User: The target is elongation factor Ts, with this sequence: MSPKIAAADVKALRERTGAAMMDCKSALSEAGGDMEKAVELLRVKGQASAAKRSGRSTGEGIVSSYVHATGKIGVLVEVQCETDFVARNDDFRAFASEVALHVAAAAPRYVAAADVPAGEEASERAVFERKAAEEGKPENVRERIVEGQIAKWRKEIALLEQEHVNADKHGGKTIEELRQEASAKTGENIRIARFARFEVGADG

The starting design is a 74-residue minibinder: SIRMDRERARLAVEAIRTGDEPSFLFEMFFFKMHIKRNPNPRGARLLNRALAAFWAGDKRGAARAVRQLFEELA

The two are predicted to dock like this:
Amino acid sequence: MSPKIAAADVKALRERTGAAMMDCKSALSEAGGDMEKAVELLRVKGQASAAKRSGRSTGEGIVSSYVHATGKIGVLVEVQCETDFVARNDDFRAFASEVALHVAAAAPRYVAAADVPAGEEASERAVFERKAAEEGKPENVRERIVEGQIAKWRKEIALLEQEHVNADKHGGKTIEELRQEASAKTGENIRIARFARFEVGADG
Amino acid sequence: SIRMDRERARLAVEAIRTGDEPSFLFEMFFFKMHIKRNPNPRGARLLNRALAAFWAGDKRGAARAVRQLFEELA
């Protein structure tokens, strides 16, 4: 028999995670009342739900925009969903606006890490490897250092890897985590299809 | 660019005055990145003070914190 789960624990988990009441009850039951384990179970469940939806066609959505007050930085982001109903949803539109602001500030180059050309990543890795060798790092430490530098570099250029610029509001969540939350809330696949960022004086 | 210049502080103060949250967050991000690259504990406390004051609706306190932040990082 599952442990009896106190209503106060369910409420605390809901307040902490934003998950539905029944999901919180199920997560606490599965975790045997362990709050931290229940939080992790809900995080994994949200990721799994988003993964199940990721193959669904996304023929609806909006284009969100941000133009900085100086007029020198402008962004358009296409954020997709499955139905016009969700495209009109306030939570969906707020997510799209948050993404546009973030792109303006953080200047990602690609939507996903998988979109980075293999040659570009290999070139960057070679630079990090040469730097570690020039600094005299031992061979086994070098690999760990270079992997850490590659992970840091991915966060500089891939949108989905980036922590949203408003850490106070979003608790340090990445854009991918926010996308997964939007997908879970709406019950639809949510896709950041593409973006364009212009900055006055940038070449290219 | 993540350069510290007086224009960044001016834009942040103007965003506070007009209640322009997106512009304020945009400018605060550049201060945050500067501190990340050039660690400055007092600068980090001033950054957090500016954010806290802004969210509390304390426009004068937020603007004061932003000006102090610029002076600390300049």

How does it sit on the target?

Expert: Mainly through its second helix. Binder Phe26 lies among target Tyr66, His68, Ile73, Ala104 and Ala105, while binder Phe29 covers Ala105, Ala106 and Val165. Around them, Pro22 meets target Tyr66, and Glu27 hydrogen-bonds to target His68. Leu25 and, from the third helix, Trp55 both rest against target Asn166.

All structures and binding effects here come from computation, with nothing measured.

User: Does changing binder Lys32 to Tyr sacrifice binding strength?

Expert: Yes, predicted strength is sacrificed. Lys32, in the second helix, only grazes target Ala167, yet with tyrosine the binder cannot be placed with confidence. So small a contact does not explain the loss. The starting design remains the parent, the best design so far, on which the next change is made.

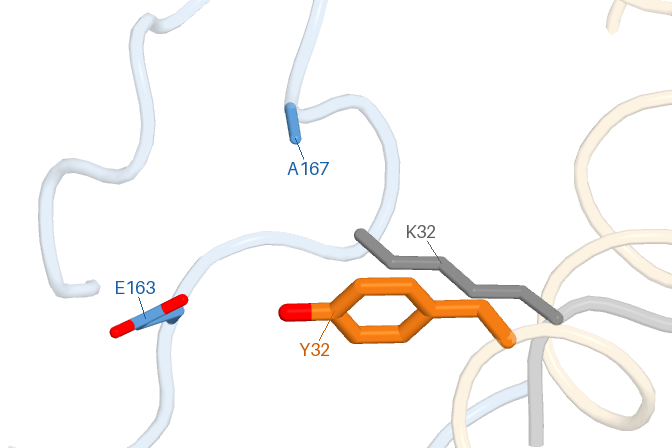
Binder Lys32 to Tyr near target Glu163 and Ala167, with the old side chain gray, the new one orange and target residues blue. Throughout, dashed lines are the polar contacts of just the one model drawn; the description keeps to bonds found in a majority of the models.

User: Is Leu25 to Val a neutral change as far as binding goes?

Expert: No, it is predicted to be highly beneficial. Leucine at this second-helix position leans on target Asn166. Valine keeps that contact and also meets target Leu101 and Val165. The shorter side chain may let the helix settle closer to these nonpolar groups. This design becomes the parent.

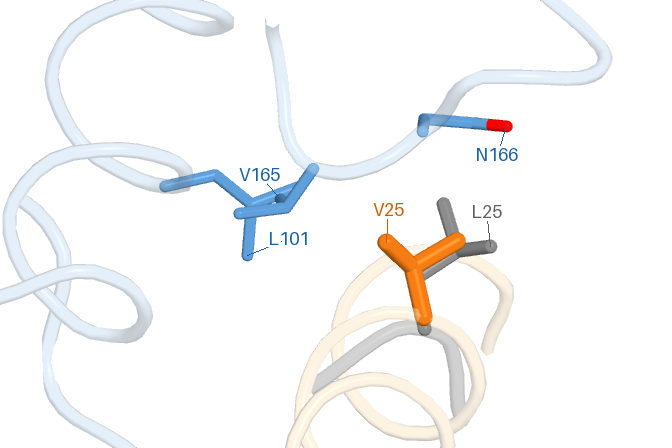
Binder Leu25 to Val, with target Leu101, Val165 and Asn166.

User: Is the Trp55 to Asn design predicted to bind the target more strongly?

Expert: No, it appears to bind more weakly. In the parent, Trp55 lies against target Asn166 and Asp168 and hydrogen-bonds to the latter. Asparagine keeps a hydrogen bond to Asp168 but loses the packing, which suggests that the ring's broad surface matters. Binder Pro22 gains contact with target Tyr66, evidently without making up the difference. Trp55 stays.

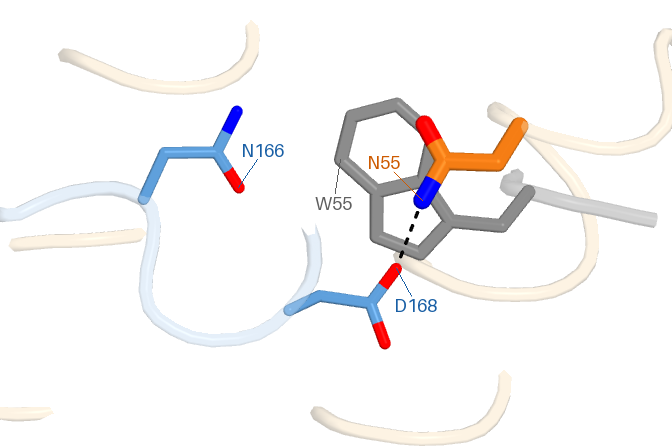
Binder Trp55 to Asn, with target Asn166 and Asp168.

User: Is the Pro22 to Lys design worse at binding the target than the parent?

Expert: No, it is computed to be about equivalent. In this parent, Pro22 in the second helix touches target Leu101. Lysine does too, while also reaching target Tyr66 and hydrogen-bonding to Ser97. The extra contacts bring no clear advantage, so proline is retained.

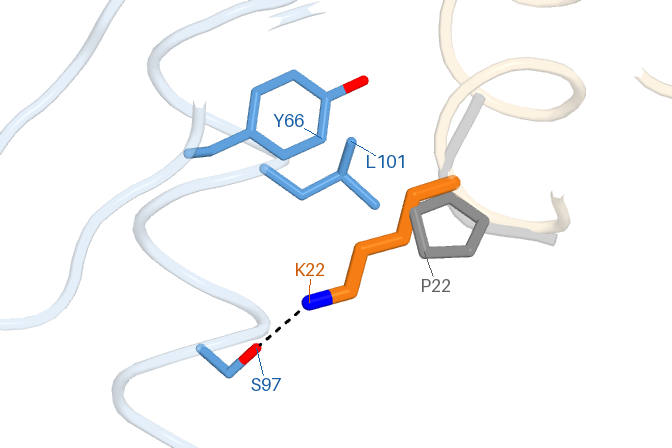
Binder Pro22 to Lys, with target Tyr66, Ser97 and Leu101.

User: Good or bad for binding: Leu11 to Val?

Expert: Good, according to the prediction. Leu11, in the first helix, presses against Thr70 in a target loop, whereas valine only skims that loop at His68, Ala69 and Thr70. Less bulk may ease the fit, though the contacts alone do not establish why. Val11 joins Val25 in the parent.

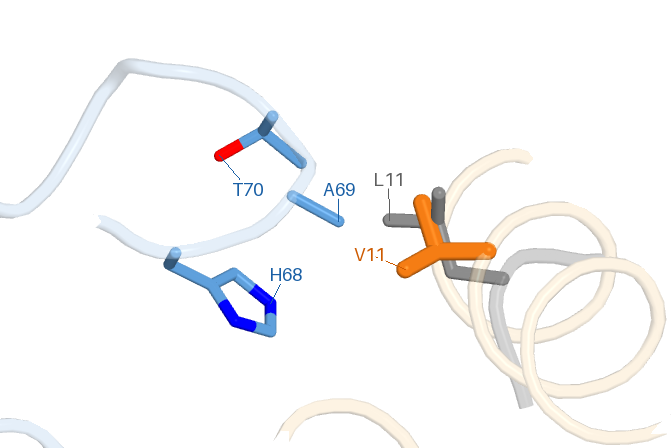
Binder Leu11 to Val, with target His68, Ala69 and Thr70.

User: Is binding lost with Pro22 to Leu?

Expert: Yes, predicted binding declines sharply. Leucine contacts target Tyr66 and Leu101, just as proline now does, but binder Val25 loses its contact with Leu101. Since lysine is tolerated here, proline itself seems dispensable. Branched leucine may disturb the neighboring fit where flexible lysine can adapt. The parent stands.

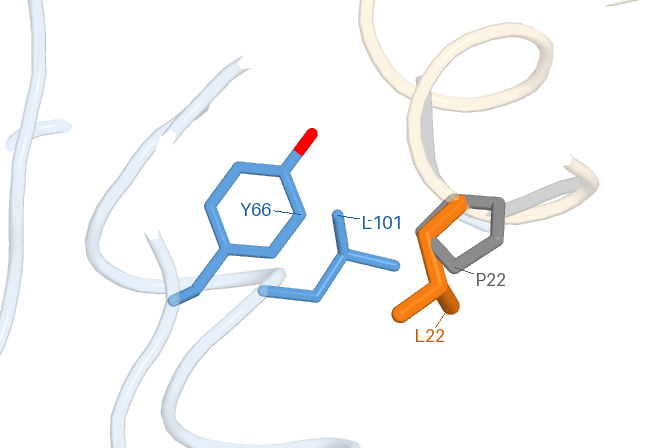
Binder Pro22 to Leu, with target Tyr66 and Leu101.

User: Does combining Pro22 to Trp with Val25 to Thr sacrifice binding strength?

Expert: Yes, a large loss is expected. Tryptophan keeps proline's contact with target Leu101 but trades Tyr66 for Ser97 and Glu98. Threonine retains valine's partners and adds a hydrogen bond to target Asn166, while binder Phe30 gains contact with target Ala105.

The bulky ring may shift the helix, or burying threonine's hydroxyl beside nonpolar groups may be costly. The two effects cannot be separated, and neither change is kept.

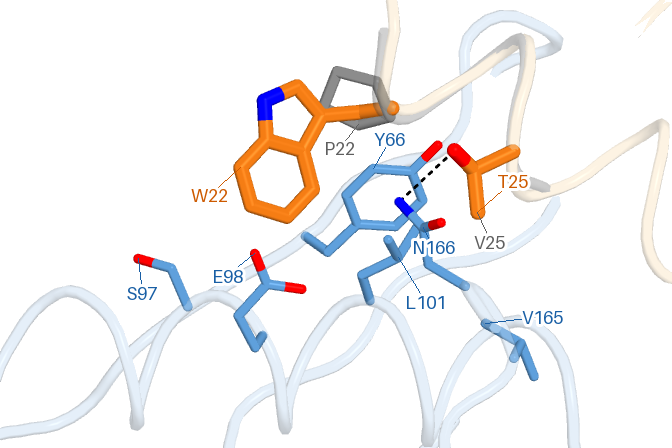
Binder Pro22 to Trp and Val25 to Thr, with target Tyr66, Ser97, Glu98, Leu101, Val165 and Asn166.

User: Is Glu21 to Tyr neutral for binding?

Expert: No, it is modelled as detrimental. Glu21, in the second helix, makes only glancing contact with target Asn166. Tyrosine hydrogen-bonds to both Asn166 and Glu98 of the target, so the contacts do not account for the decline. In general, a new hydrogen bond need not repay the cost of displacing water. Glu21 stays.

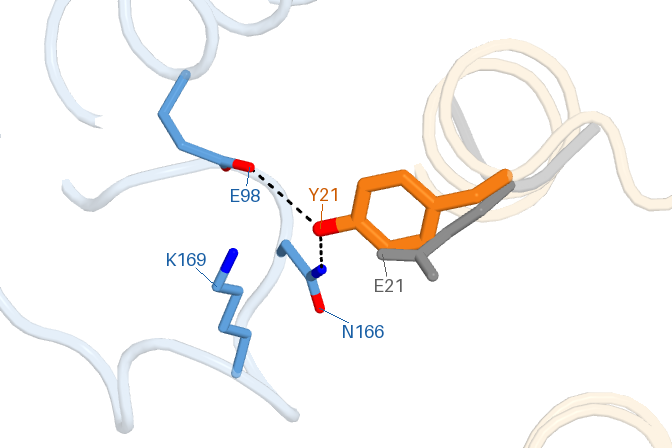
Binder Glu21 to Tyr, with target Glu98, Asn166 and Lys169.

User: Is the Ser1 to Lys design predicted to bind more strongly?

Expert: No, it appears comparable. Neither residue makes lasting contact with the target from the binder's amino terminus, and the parent keeps serine.

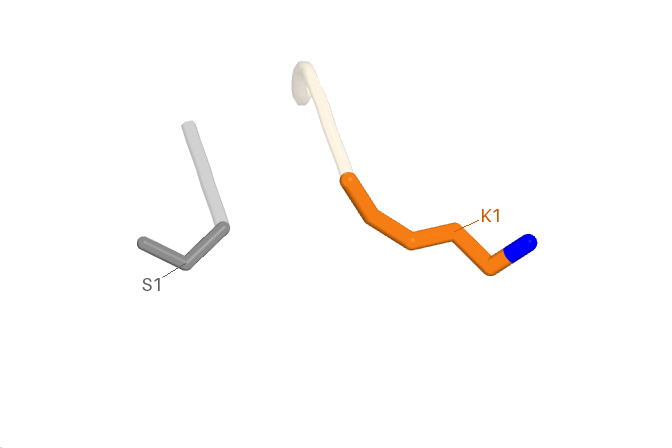
Binder Ser1 to Lys, with the old binder laid onto the new pose and no target residue close enough to draw.

User: Is a design with Phe30 to Lys and Leu51 to Arg worse at binding than the parent?

Expert: No, it is predicted to be better. Phe30, in the second helix, has no stable partner on the target, while lysine lies against target Ala105 and hydrogen-bonds to its backbone. In the third helix, Leu51 scarcely reaches target Asp168, while positively charged arginine forms a salt bridge with it.

Either change or both could supply the gain, which comes despite Lys30 sitting near the like charge of target Arg197. Both pass into the parent.

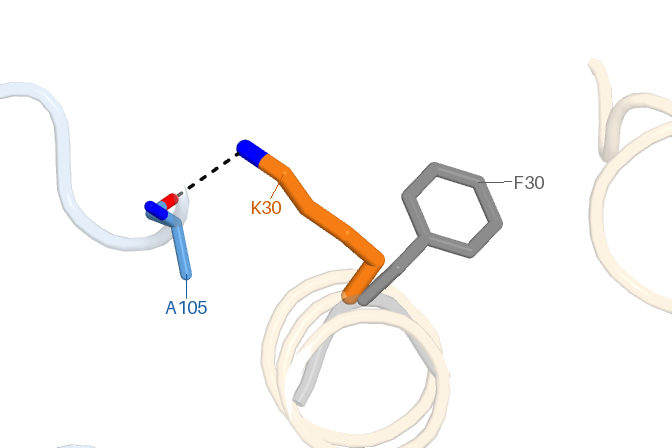
Binder Phe30 to Lys, with target Ala105.

User: Good or bad for binding: Ser1 to Met together with Phe26 to Ile?

Expert: Bad, as modelled. Position 1 still makes no lasting contact. Isoleucine keeps Phe26's contacts with target His68 and Ala105, but exchanges Ile73 and Ala104 for Tyr66 and Leu101. Binder Pro22 and Val25 both lose Leu101, and Lys30 loses its hydrogen bond to Ala105, although Val11 gains contact with target Thr70.

This rearrangement points toward the missing ring, but the pair does not isolate it. Both changes are dropped.

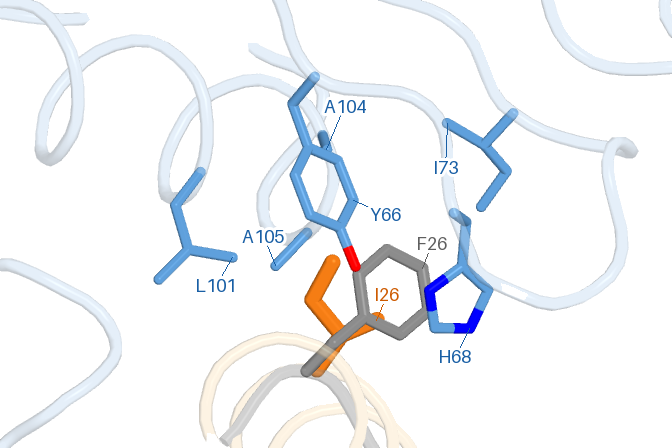
Binder Phe26 to Ile, with target Tyr66, His68, Ile73, Leu101, Ala104 and Ala105.

User: Is binding lost with Glu7 to Gln?

Expert: No, predicted binding is preserved. Glu7, in the first helix, forms a salt bridge with target Lys72. Uncharged glutamine gives that up and just brushes target Thr70, so the bridge seems to contribute little. The parent is unchanged.

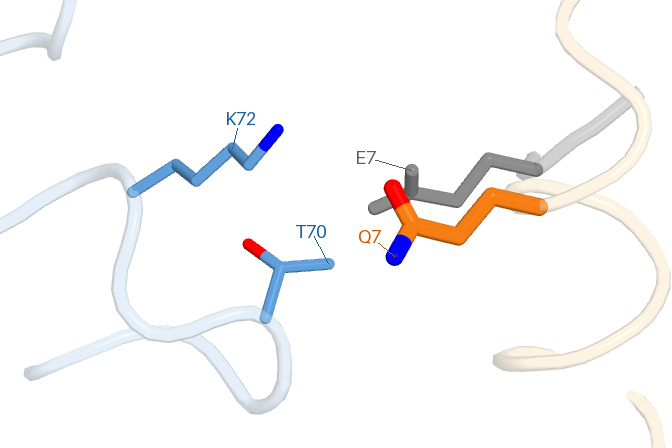
Binder Glu7 to Gln, with target Thr70 and Lys72.

User: Does Phe29 to Trp sacrifice binding strength?

Expert: No, strength is expected to hold. Both rings cover target Ala105, Ala106 and Val165, suggesting that this patch accepts a larger aromatic group without rewarding it. Phe29 stays.

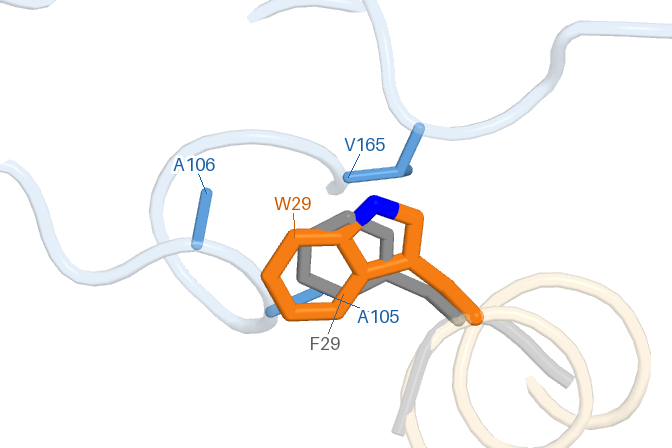
Binder Phe29 to Trp, with target Ala105, Ala106 and Val165.

User: Is Glu7 to His a neutral change for binding?

Expert: Yes, it is computed to be neutral. Histidine loses the salt bridge to target Lys72 and finds no consistent partner. As with glutamine, this implies that the charge pair is optional. The parent keeps Glu7.

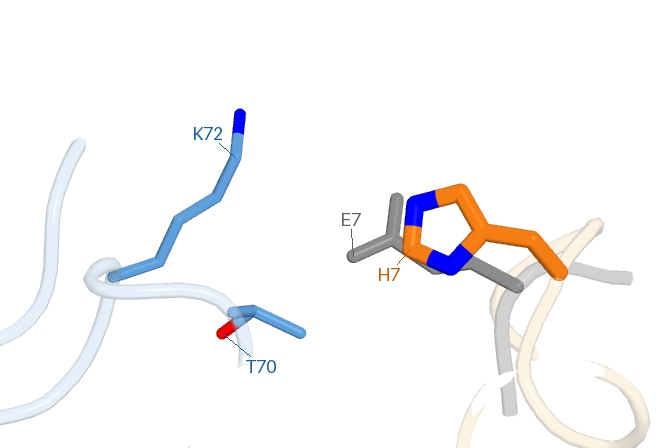
Binder Glu7 to His, with target Thr70 and Lys72.

User: Is the Phe26 to Gly design predicted to bind more strongly?

Expert: No, it appears to bind far more weakly. Glycine removes the ring that spans target His68, Ile73, Ala104 and Ala105, and no reliable binding arrangement emerges. It probably leaves a gap and may also loosen the helix. The parent keeps Phe26.

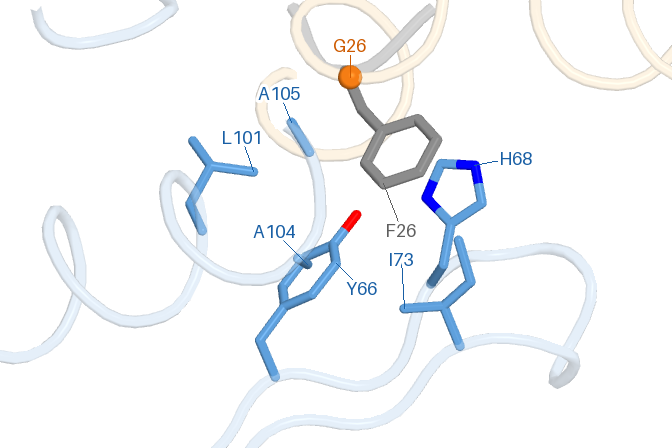
Binder Phe26 to Gly, with target Tyr66, His68, Ile73, Leu101, Ala104 and Ala105.

User: Which design is best overall?

Expert: The one carrying Leu11 to Val, Leu25 to Val, Phe30 to Lys and Leu51 to Arg. It is predicted to bind far better than the start, with a confidently modelled interface.

Its sequence is: SIRMDRERARVAVEAIRTGDEPSFVFEMFKFKMHIKRNPNPRGARLLNRARAAFWAGDKRGAARAVRQLFEELA

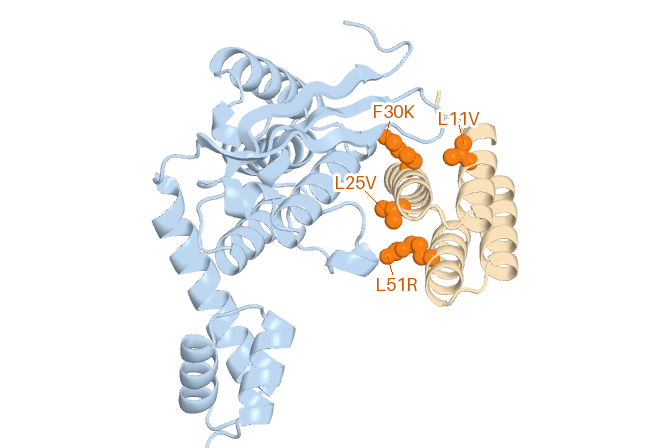
The whole final complex, with the target pale blue, the binder pale orange and side chains that differ from the start as orange spheres.

User: What does this target want from a binder?

Expert: The predictions favor a closely fitted nonpolar face on the binder's second helix. That means phenylalanine at 26 against target His68, Ile73, Ala104 and Ala105, compact valine at 25 against Leu101 and Val165, and phenylalanine or tryptophan at 29. Position 22 accepts proline or lysine.

Around that face, they favor valine at 11, tryptophan at 55 beside target Asp168, and Lys30 with Arg51 as a pair. Binder positions 1 and 7 appear permissive.

They disfavor removing the ring at 26 or 55, leucine at 22 or 25, Trp22 combined with Thr25, and tyrosine at 21 or 32. Added hydrogen bonds alone are a poor guide, and the fit around binder Val25 and Phe26 appears to matter more.